Mutating a minibinder against ribosomal protein uL18

The target was the large ribosomal subunit protein uL18 from Thermoplasmatales.

Target sequence: MAFKRKVLGKTDYGRRLRLLKSKDRRFIVRITNKGIIAQIAEYSVNGDRILATITDKALSKYGIELRGNNLQICYLVGYAAGVEAQKAGVETAVLDIGRKKFRKGGRIAACLKGITDSGVDIPHGEDVFPDKKRLNGSHLKNPVKLNEAVKNFKKLEEKA

Starting binder: QRADDYRLTAALYRRPDGSPGWKVFFYEYEGGVWIQRGAEVSESADEAAWERLARRFLEEYLR

Here is the predicted structure of the unmutated complex.
Amino acid sequence: MAFKRKVLGKTDYGRRLRLLKSKDRRFIVRITNKGIIAQIAEYSVNGDRILATITDKALSKYGIELRGNNLQICYLVGYAAGVEAQKAGVETAVLDIGRKKFRKGGRIAACLKGITDSGVDIPHGEDVFPDKKRLNGSHLKNPVKLNEAVKNFKKLEEKA
Amino acid sequence: QRADDYRLTAALYRRPDGSPGWKVFFYEYEGGVWIQRGAEVSESADEAAWERLARRFLEEYLR
Repeated sequence: MAFKRKVLGKTDYGRRLRLLKSKDRRFIVRITNKGIIAQIAEYSVNGDRILATITDKALSKYGIELRGNNLQICYLVGYAAGVEAQKAGVETAVLDIGRKKFRKGGRIAACLKGITDSGVDIPHGEDVFPDKKRLNGSHLKNPVKLNEAVKNFKKLEEKA
Repeated sequence: QRADDYRLTAALYRRPDGSPGWKVFFYEYEGGVWIQRGAEVSESADEAAWERLARRFLEEYLR
């Protein structure tokens, strides 16, 4: 089997430079049957270190009494993960969703929007996020006002 | 067009017993985002060891 030039590292002159220049940081997102788990992890020579873990259940600490894994909850979990990431000094990361497919506009994309809105840079292309109507919950009976909800996350950020 | 959908990198690391090894990172470009699909560690610092890991990942993922 022939590997692509970039695949085998033949043209990746930066593989050792990446390790020497900065620690790899990952934004780990797992959608479960009942909720969502987001983590910030840092590679080290001796293994991964978990810097933050935010679940849908943990949103109650930010004043959100919602559980589950709909688009709004995924957004809020991503935003909270970004707040905690920044407390740990993480400004950039790469998405890690295991073997799951990334769907534009899906729940993982909502989570990605949340952490990006919080100020953490995760490389992404154009038009990957849910449209505003879906994210704001126009299809929901009692949607969360996301802009107002995240203001409390920043207040709690100052205390932690 | 799909030739750049995957990227593998390798870095030296210190195994728990103090010996050197390779850590191989697997990335896929999907839906406009680079996604780290996994990372594996090798049995040794031999470059053939990281190539075996890279081939195994690609065979499993491209199946």

All structures and effects on binding described here were computed, not measured.

The first mutant had lysine in place of Ala11 and glutamate in place of Leu12, both in the binder's first strand, and it scored above the starting design. The start had no reliably predicted placement on the target. Now Lys11 formed a salt bridge with target Asp24 and lay against target Tyr43, while Glu12 only grazed target Val45. The charge pair may have helped locate the binder, although neither mutation was tested alone here. This mutant became the template, the best design so far and the basis for further mutations.

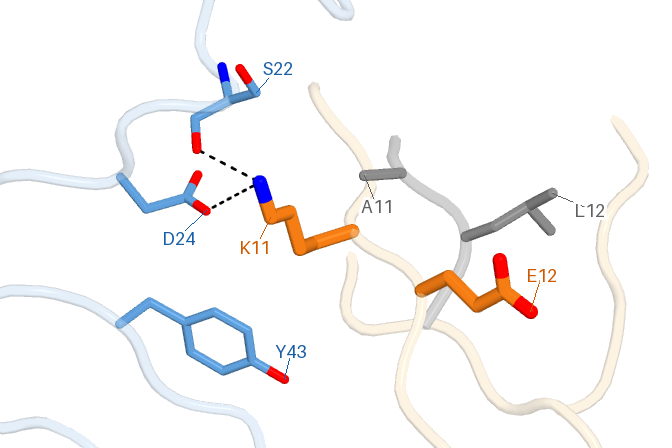
Lysine for Ala11 and glutamate for Leu12 near target Asp24 and Tyr43, with the old binder laid onto the new pose, old side chains gray, new ones orange and target residues blue. Each close-up shows one of several predicted models, with close polar atoms joined by dashes; the discussion ignores those that don't recur across predictions.

Aspartate in place of Tyr6, also in the first strand, scored about level with the template. The tyrosine had rested on target Lys6, whereas the aspartate made a salt bridge with target Arg15, and the binder shifted. A charge pair seemed to be an even trade for aromatic packing, and Tyr6 stayed.

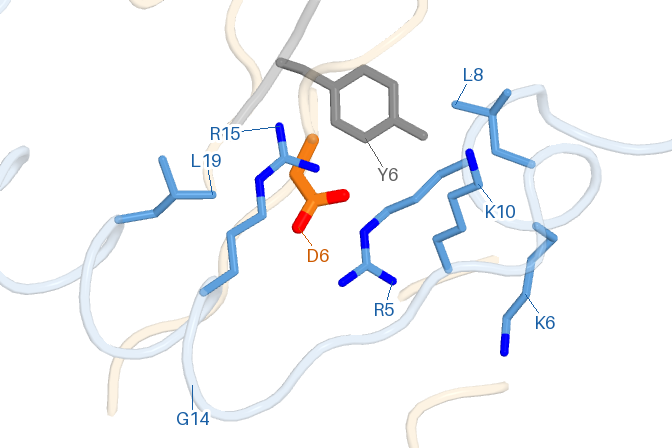
Aspartate for Tyr6, with target residues including Lys6 and Arg15.

With lysine in place of Arg37 in the third strand and phenylalanine in place of Leu58 in the helix, the binder scored below the template. Its position on the target became uncertain. Arg37 had hydrogen-bonded to the backbone of target Gly98 and Lys100, while Leu58 had only brushed target Lys6. Lysine may have been unable to span the backbone groups reached by arginine's broad tip, though the bulkier phenylalanine could also have been responsible. Both were dropped.

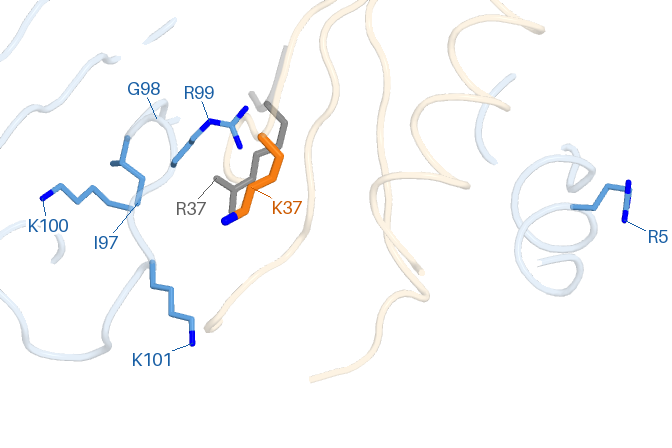
Lysine for Arg37 beside the target loop from Ile97 to Lys101.

The next mutant combined leucine in place of Thr9, leucine in place of Glu12, arginine in place of Gly21 and valine in place of Gln36. It scored above the template. In the third strand, Val36 kept the glutamine's backbone hydrogen bond with target Leu95 and its packing on target Arg26, and it also reached target Val94 and Asp96. Valine favors strands and plausibly suited this pairing.

In the first strand, Leu12 made a backbone hydrogen bond with target Phe3, and position 9 exchanged faint contact with target Leu17 and Lys21 for faint contact with target Lys6. Position 21, in the second strand, had no lasting contact either way. The binder shifted, and its Tyr13 gained a hydrogen bond to target Asp24. No single mutation could be credited, and all four were carried forward.

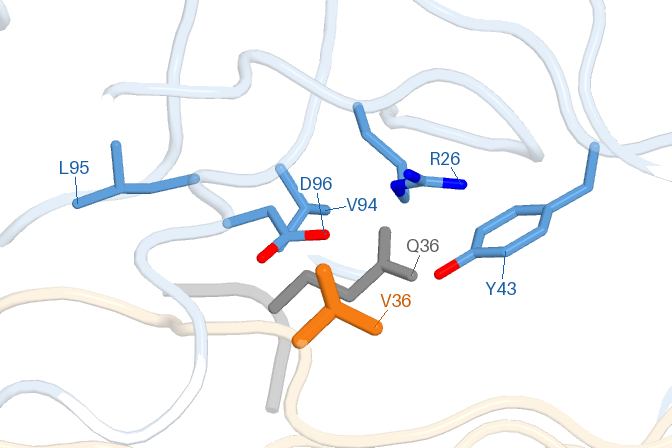
Valine for Gln36 among target Arg26, Val94, Leu95 and Asp96.

Glutamine in place of Asp5, together with glutamate in place of Val36, scored below the template. Asp5, in the first strand, had touched target Thr11 and formed a salt bridge with target Arg15, and the glutamine did neither. Glu36 retained the backbone bond in a shifted pose, but lost the packing on target Val94 and brought a negative charge close to target Asp96. Either the lost attraction or the new repulsion could explain the result, and neither mutation was kept.

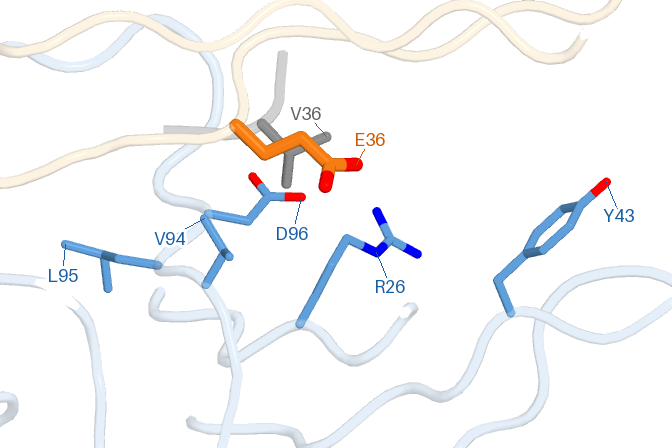
Glutamate for Val36, shown with target Arg26, Val94 and Asp96.

A mutant with glutamine in place of Tyr13 and isoleucine in place of Val36 scored about the same as the template. Gln13 still lay against target Val45 but lacked the tyrosine's hydrogen bond to target Asp24. Ile36 preserved valine's contacts and added target Tyr43. Isoleucine branches next to the backbone as valine does and appeared to be tolerated, although a gain and a loss might have cancelled. The template was unchanged.

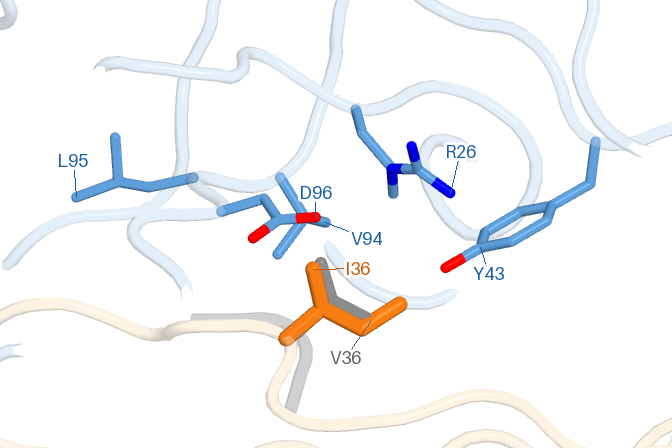
Isoleucine for Val36 near target Arg26, Tyr43 and Val94.

Leucine in place of Gly31, in the loop between the second and third strands, scored far below the template and was discarded. The glycine had only skimmed target Phe102, Lys104 and Val128, yet the mutant could not be placed with confidence. The turn probably needed either a backbone shape that glycine adopts easily or the clearance of having no side chain.

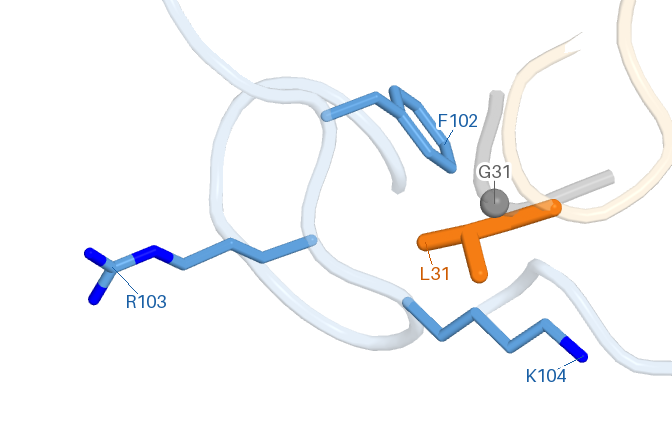
Leucine for Gly31, laid onto the earlier pose beside target Phe102, Arg103 and Lys104.

Tyrosine in place of Trp34, in the third strand, also scored far below the template. The tryptophan had packed against target Arg15, Leu19 and Pro123, hydrogen-bonded to the backbone of that arginine, and paired its own backbone with that of the proline. With tyrosine, no dependable pose emerged. Being aromatic was apparently not enough, and the site seemed to need the larger indole ring or its particular hydrogen-bond geometry. Trp34 stayed.

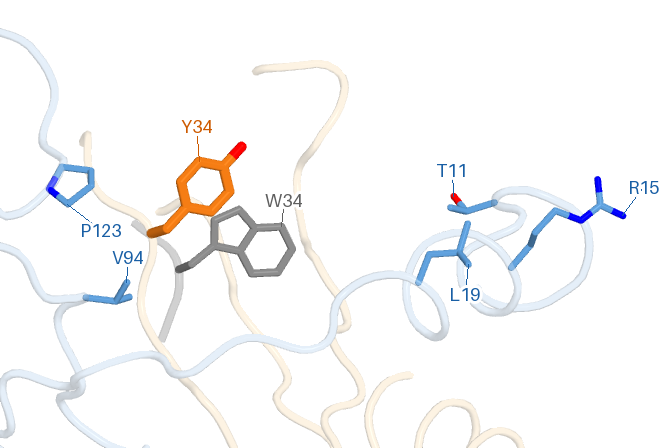
Tyrosine for Trp34 among target Arg15, Leu19 and Pro123.

The second strand then received isoleucine in place of Trp22 and phenylalanine in place of Glu30, and this mutant scored far below the template. Its placement was unreliable. Trp22 had made no persistent target contact, whereas Glu30 had lain along target Lys101 and hydrogen-bonded to the backbone of target Phe102. A phenylalanine side chain cannot make that bond, but removing the tryptophan might also have disturbed the binder's own fold. Neither was retained.

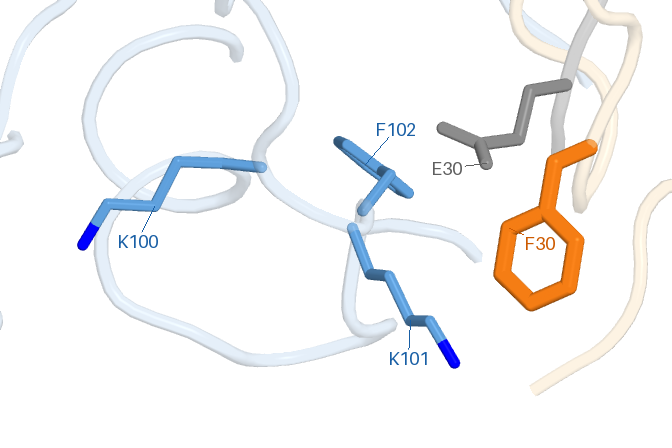
Phenylalanine for Glu30 beside target Lys100, Lys101 and Phe102.

Arginine in place of Lys23, in the second strand, scored above the template. Both residues packed against target Tyr43 and hydrogen-bonded to the backbone of target Ser44, so the local contacts did not explain the gain. Elsewhere, binder Pro16 met target Val45 and binder Tyr61 gained a hydrogen bond to target Arg99, while binder Tyr13 lost its bond to target Asp24. Arg23 entered the template.

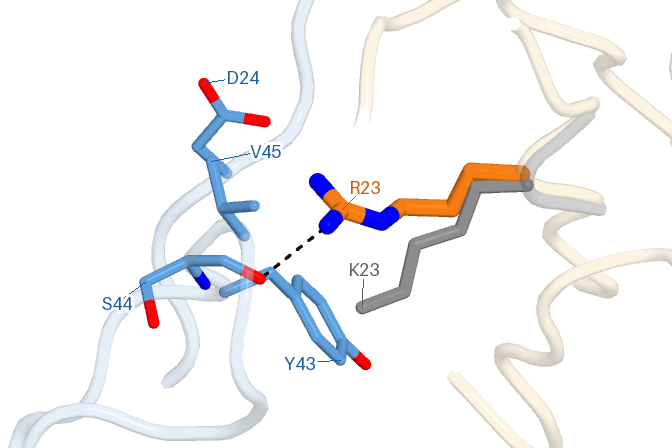
Arginine for Lys23 near target Tyr43 and Ser44, with the old binder superimposed on the new pose.

With glutamate in place of Asp4 and leucine in place of Val36, the design scored below the template. Position 4, in the first strand, had no stable target contact in either form. Leu36 kept the backbone bond and touched target Tyr43 instead of Asp96, but the binder moved, breaking the bonds from its Trp34 to target Pro123 and from its Tyr61 to target Arg99. Leucine branches farther out than valine or isoleucine and may have suited the strand less well, though its effect was not isolated. Both mutations were dropped.

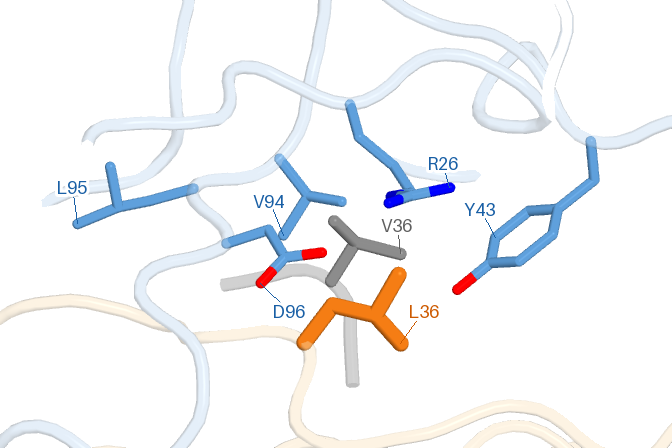
Leucine for Val36, with target Arg26, Tyr43, Val94 and Asp96.

Glutamate in place of Gly32 in the loop, paired with glutamine in place of Glu60 in the helix, scored far below the template. Glu32 kept the backbone bond with target Gly125 and gained a salt bridge with target Lys104, but Gln60 gave up the salt bridge with target Arg99. Binder Tyr61 also lost its bond to that arginine, and binder Trp34 came away from target Pro123. The new charge pair apparently could not make up for these losses, and the template stood.

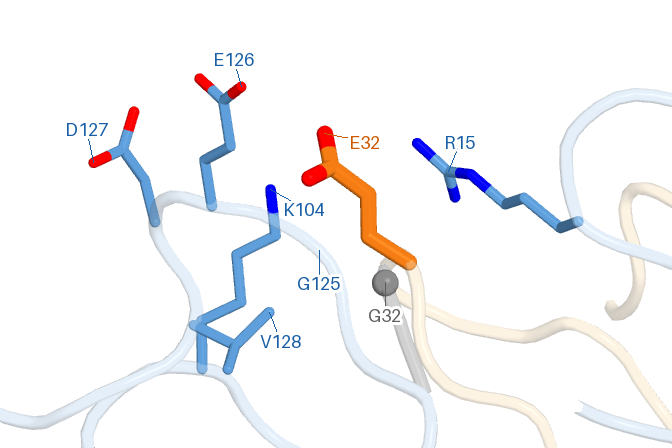
Glutamate for Gly32 near target Lys104 and Gly125, with the old binder laid onto the new pose.

Another mutant carried histidine in place of Arg7, glutamate in place of Arg15, isoleucine in place of Phe25 and isoleucine in place of Tyr61. It scored below the template and was set aside. In the first strand, position 7 lost a slight contact with target Arg5, and position 15 still just reached target Val45. Position 25, in the second strand, stayed against target Tyr43. The clearest loss was in the helix, where Ile61 replaced neither the tyrosine's hydrogen bond to target Arg99 nor its packing there, but any of the four could have contributed.

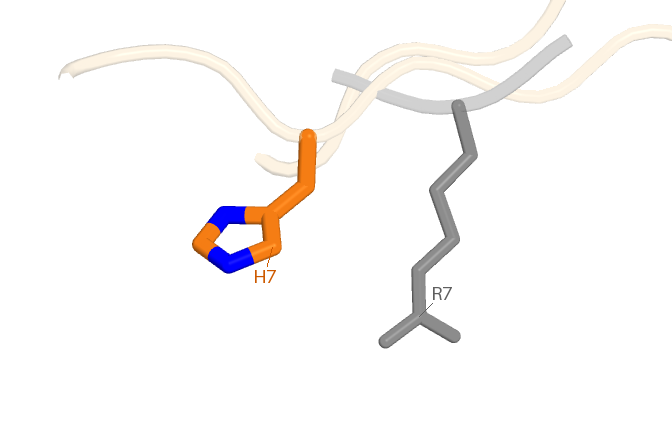
Histidine for Arg7, with the old binder laid onto the new pose and no target residue near enough to draw.

Isoleucine in place of Leu8 and glutamate in place of Tyr13, both in the first strand, together scored above the template. Binder Leu8 had lacked a consistent contact, whereas Ile8 packed against target Leu8 and made a backbone hydrogen bond with it. Glu13 kept only a trace of the tyrosine's contact with target Val45. Binder Arg21 now bonded to that valine's backbone and binder Trp22 met target Lys4, though binder Tyr61 lost its bond to target Arg99. Isoleucine's preference for strands may have encouraged the new pairing, but the two effects were not separated. Both mutations were kept.

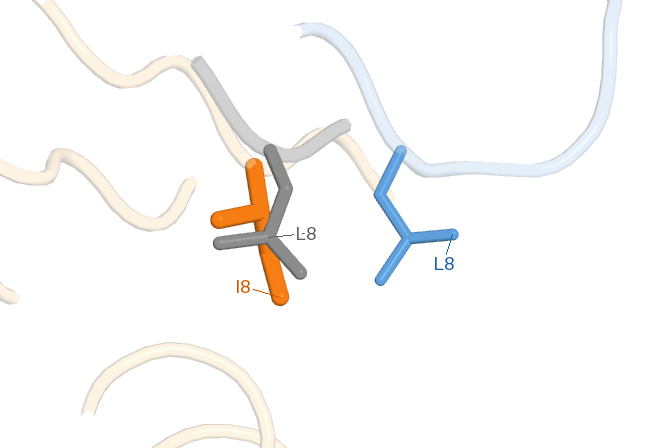
Isoleucine for binder Leu8 beside target Leu8, with the old binder superimposed on the new pose.

Next came isoleucine in place of Tyr6, methionine in place of Arg23, tyrosine in place of Phe25 and lysine in place of Glu30, a combination that scored far below the template. It had no trustworthy pose. Tyr6 had rested on target Gly9 and Phe25 on target Tyr43, while Arg23 and Glu30 had bonded to the target backbone at Ser44 and Phe102 respectively. Methionine lacks arginine's hydrogen-bond donors, and Lys30 would have put a positive charge near target Lys101. Both were plausible causes, and all four mutations were discarded.

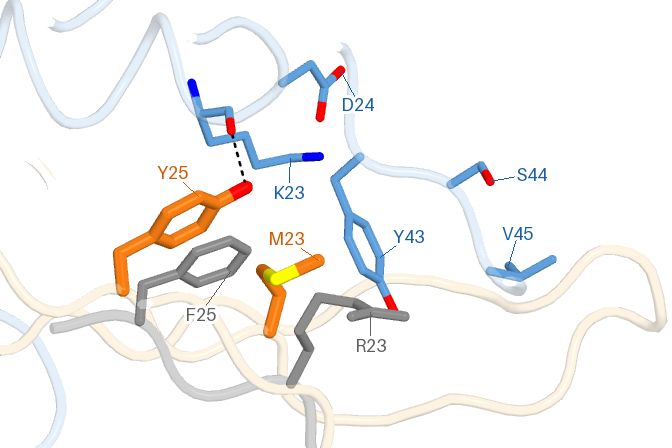
Methionine for Arg23 and tyrosine for Phe25 near target Tyr43, Ser44 and Val45.

Glutamate in place of Leu12, this time alone, scored above the template and was adopted. Either residue made a backbone hydrogen bond with target Lys4 and packed against it, and the only new contact was between binder Tyr6 and target Leu8. A negative charge may have suited this basic stretch of the target, although no salt bridge appeared. The reverse mutation had earlier been part of a gain, but with three companions and a shift in pose.

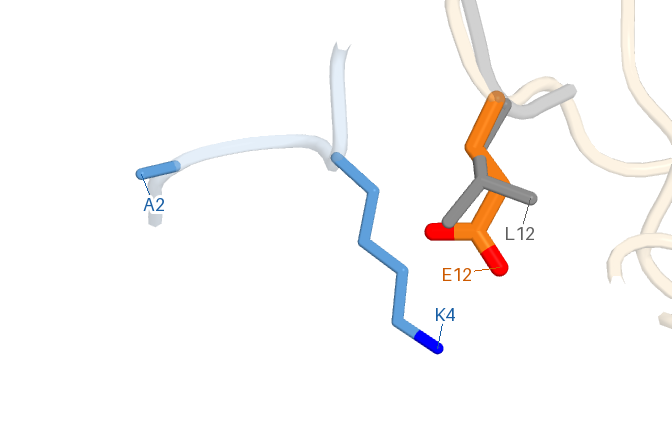
Glutamate for Leu12 beside target Ala2 and Lys4.

A mutant with leucine in place of Ile8 and tyrosine in place of Ile35 scored far below the template and was not kept. Ile8 had paired with target Leu8, and Ile35, in the third strand, had packed against target Ile97. Without them the binder found no convincing position. Both mutations removed a strand-favoring side chain, and since earlier templates had held a pose with leucine at position 8, the bulky tyrosine was the likelier cause.

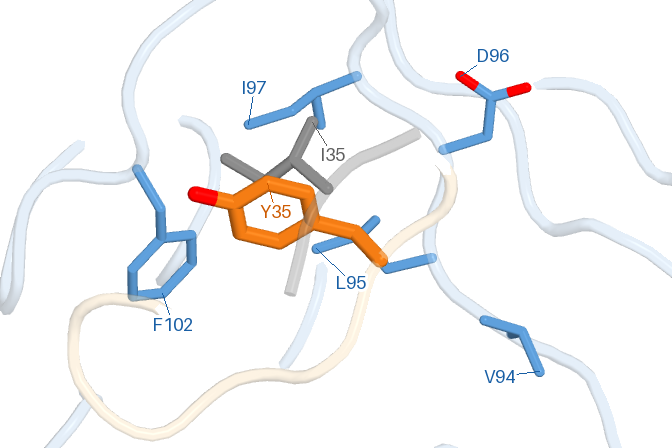
Tyrosine for Ile35 near target Leu95, Ile97 and Phe102.

The best design overall was the template carrying Ile8, Leu9, Lys11, Glu12, Glu13, Arg21, Arg23 and Val36. It scored far above the start, and its interface was predicted with confidence.

Final binder: QRADDYRILAKEERRPDGSPRWRVFFYEYEGGVWIVRGAEVSESADEAAWERLARRFLEEYLR

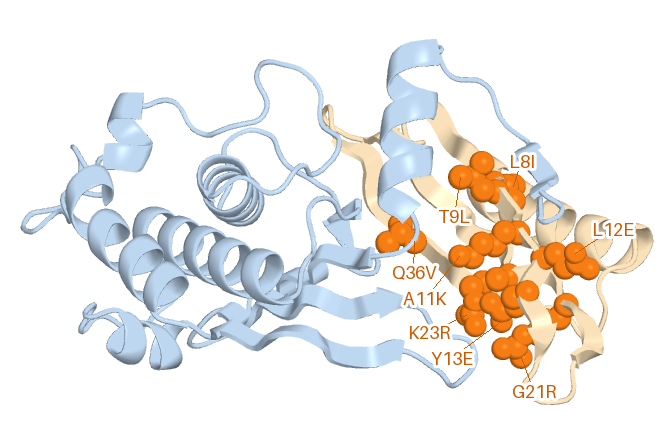
The whole final complex, with the target pale blue, the binder pale orange and side chains that differ from the start as orange spheres.

The predictions favored a binder that paired backbone to backbone with the target in two regions. In the first strand, Ile8, Ala10 and Glu12 bonded to target Leu8, Lys6 and Lys4, with glutamate preferred to leucine at position 12. In the third strand, they favored tryptophan at 34 against target Arg15, Leu19 and Pro123, isoleucine at 35 against target Ile97, and valine or perhaps isoleucine at 36 beside target Val94 and Leu95, all preceded by glycines at 31 and 32. Around these strands, the best design used Arg23, Glu30 and Arg37 to hydrogen-bond to the backbone of target loops, while its Lys11, Glu47 and Glu60 formed salt bridges with target Asp24, Lys6 and Arg99.

The clearest things to avoid for predicted binding were a bulky residue at binder position 31 and a smaller ring at 34. Combined mutants also argued, less directly, against glutamate or leucine at 36, tyrosine at 35, glutamate at 32, and replacing Glu30, Arg37 or Glu60. An added salt bridge did not reliably help when existing contacts were lost along with it.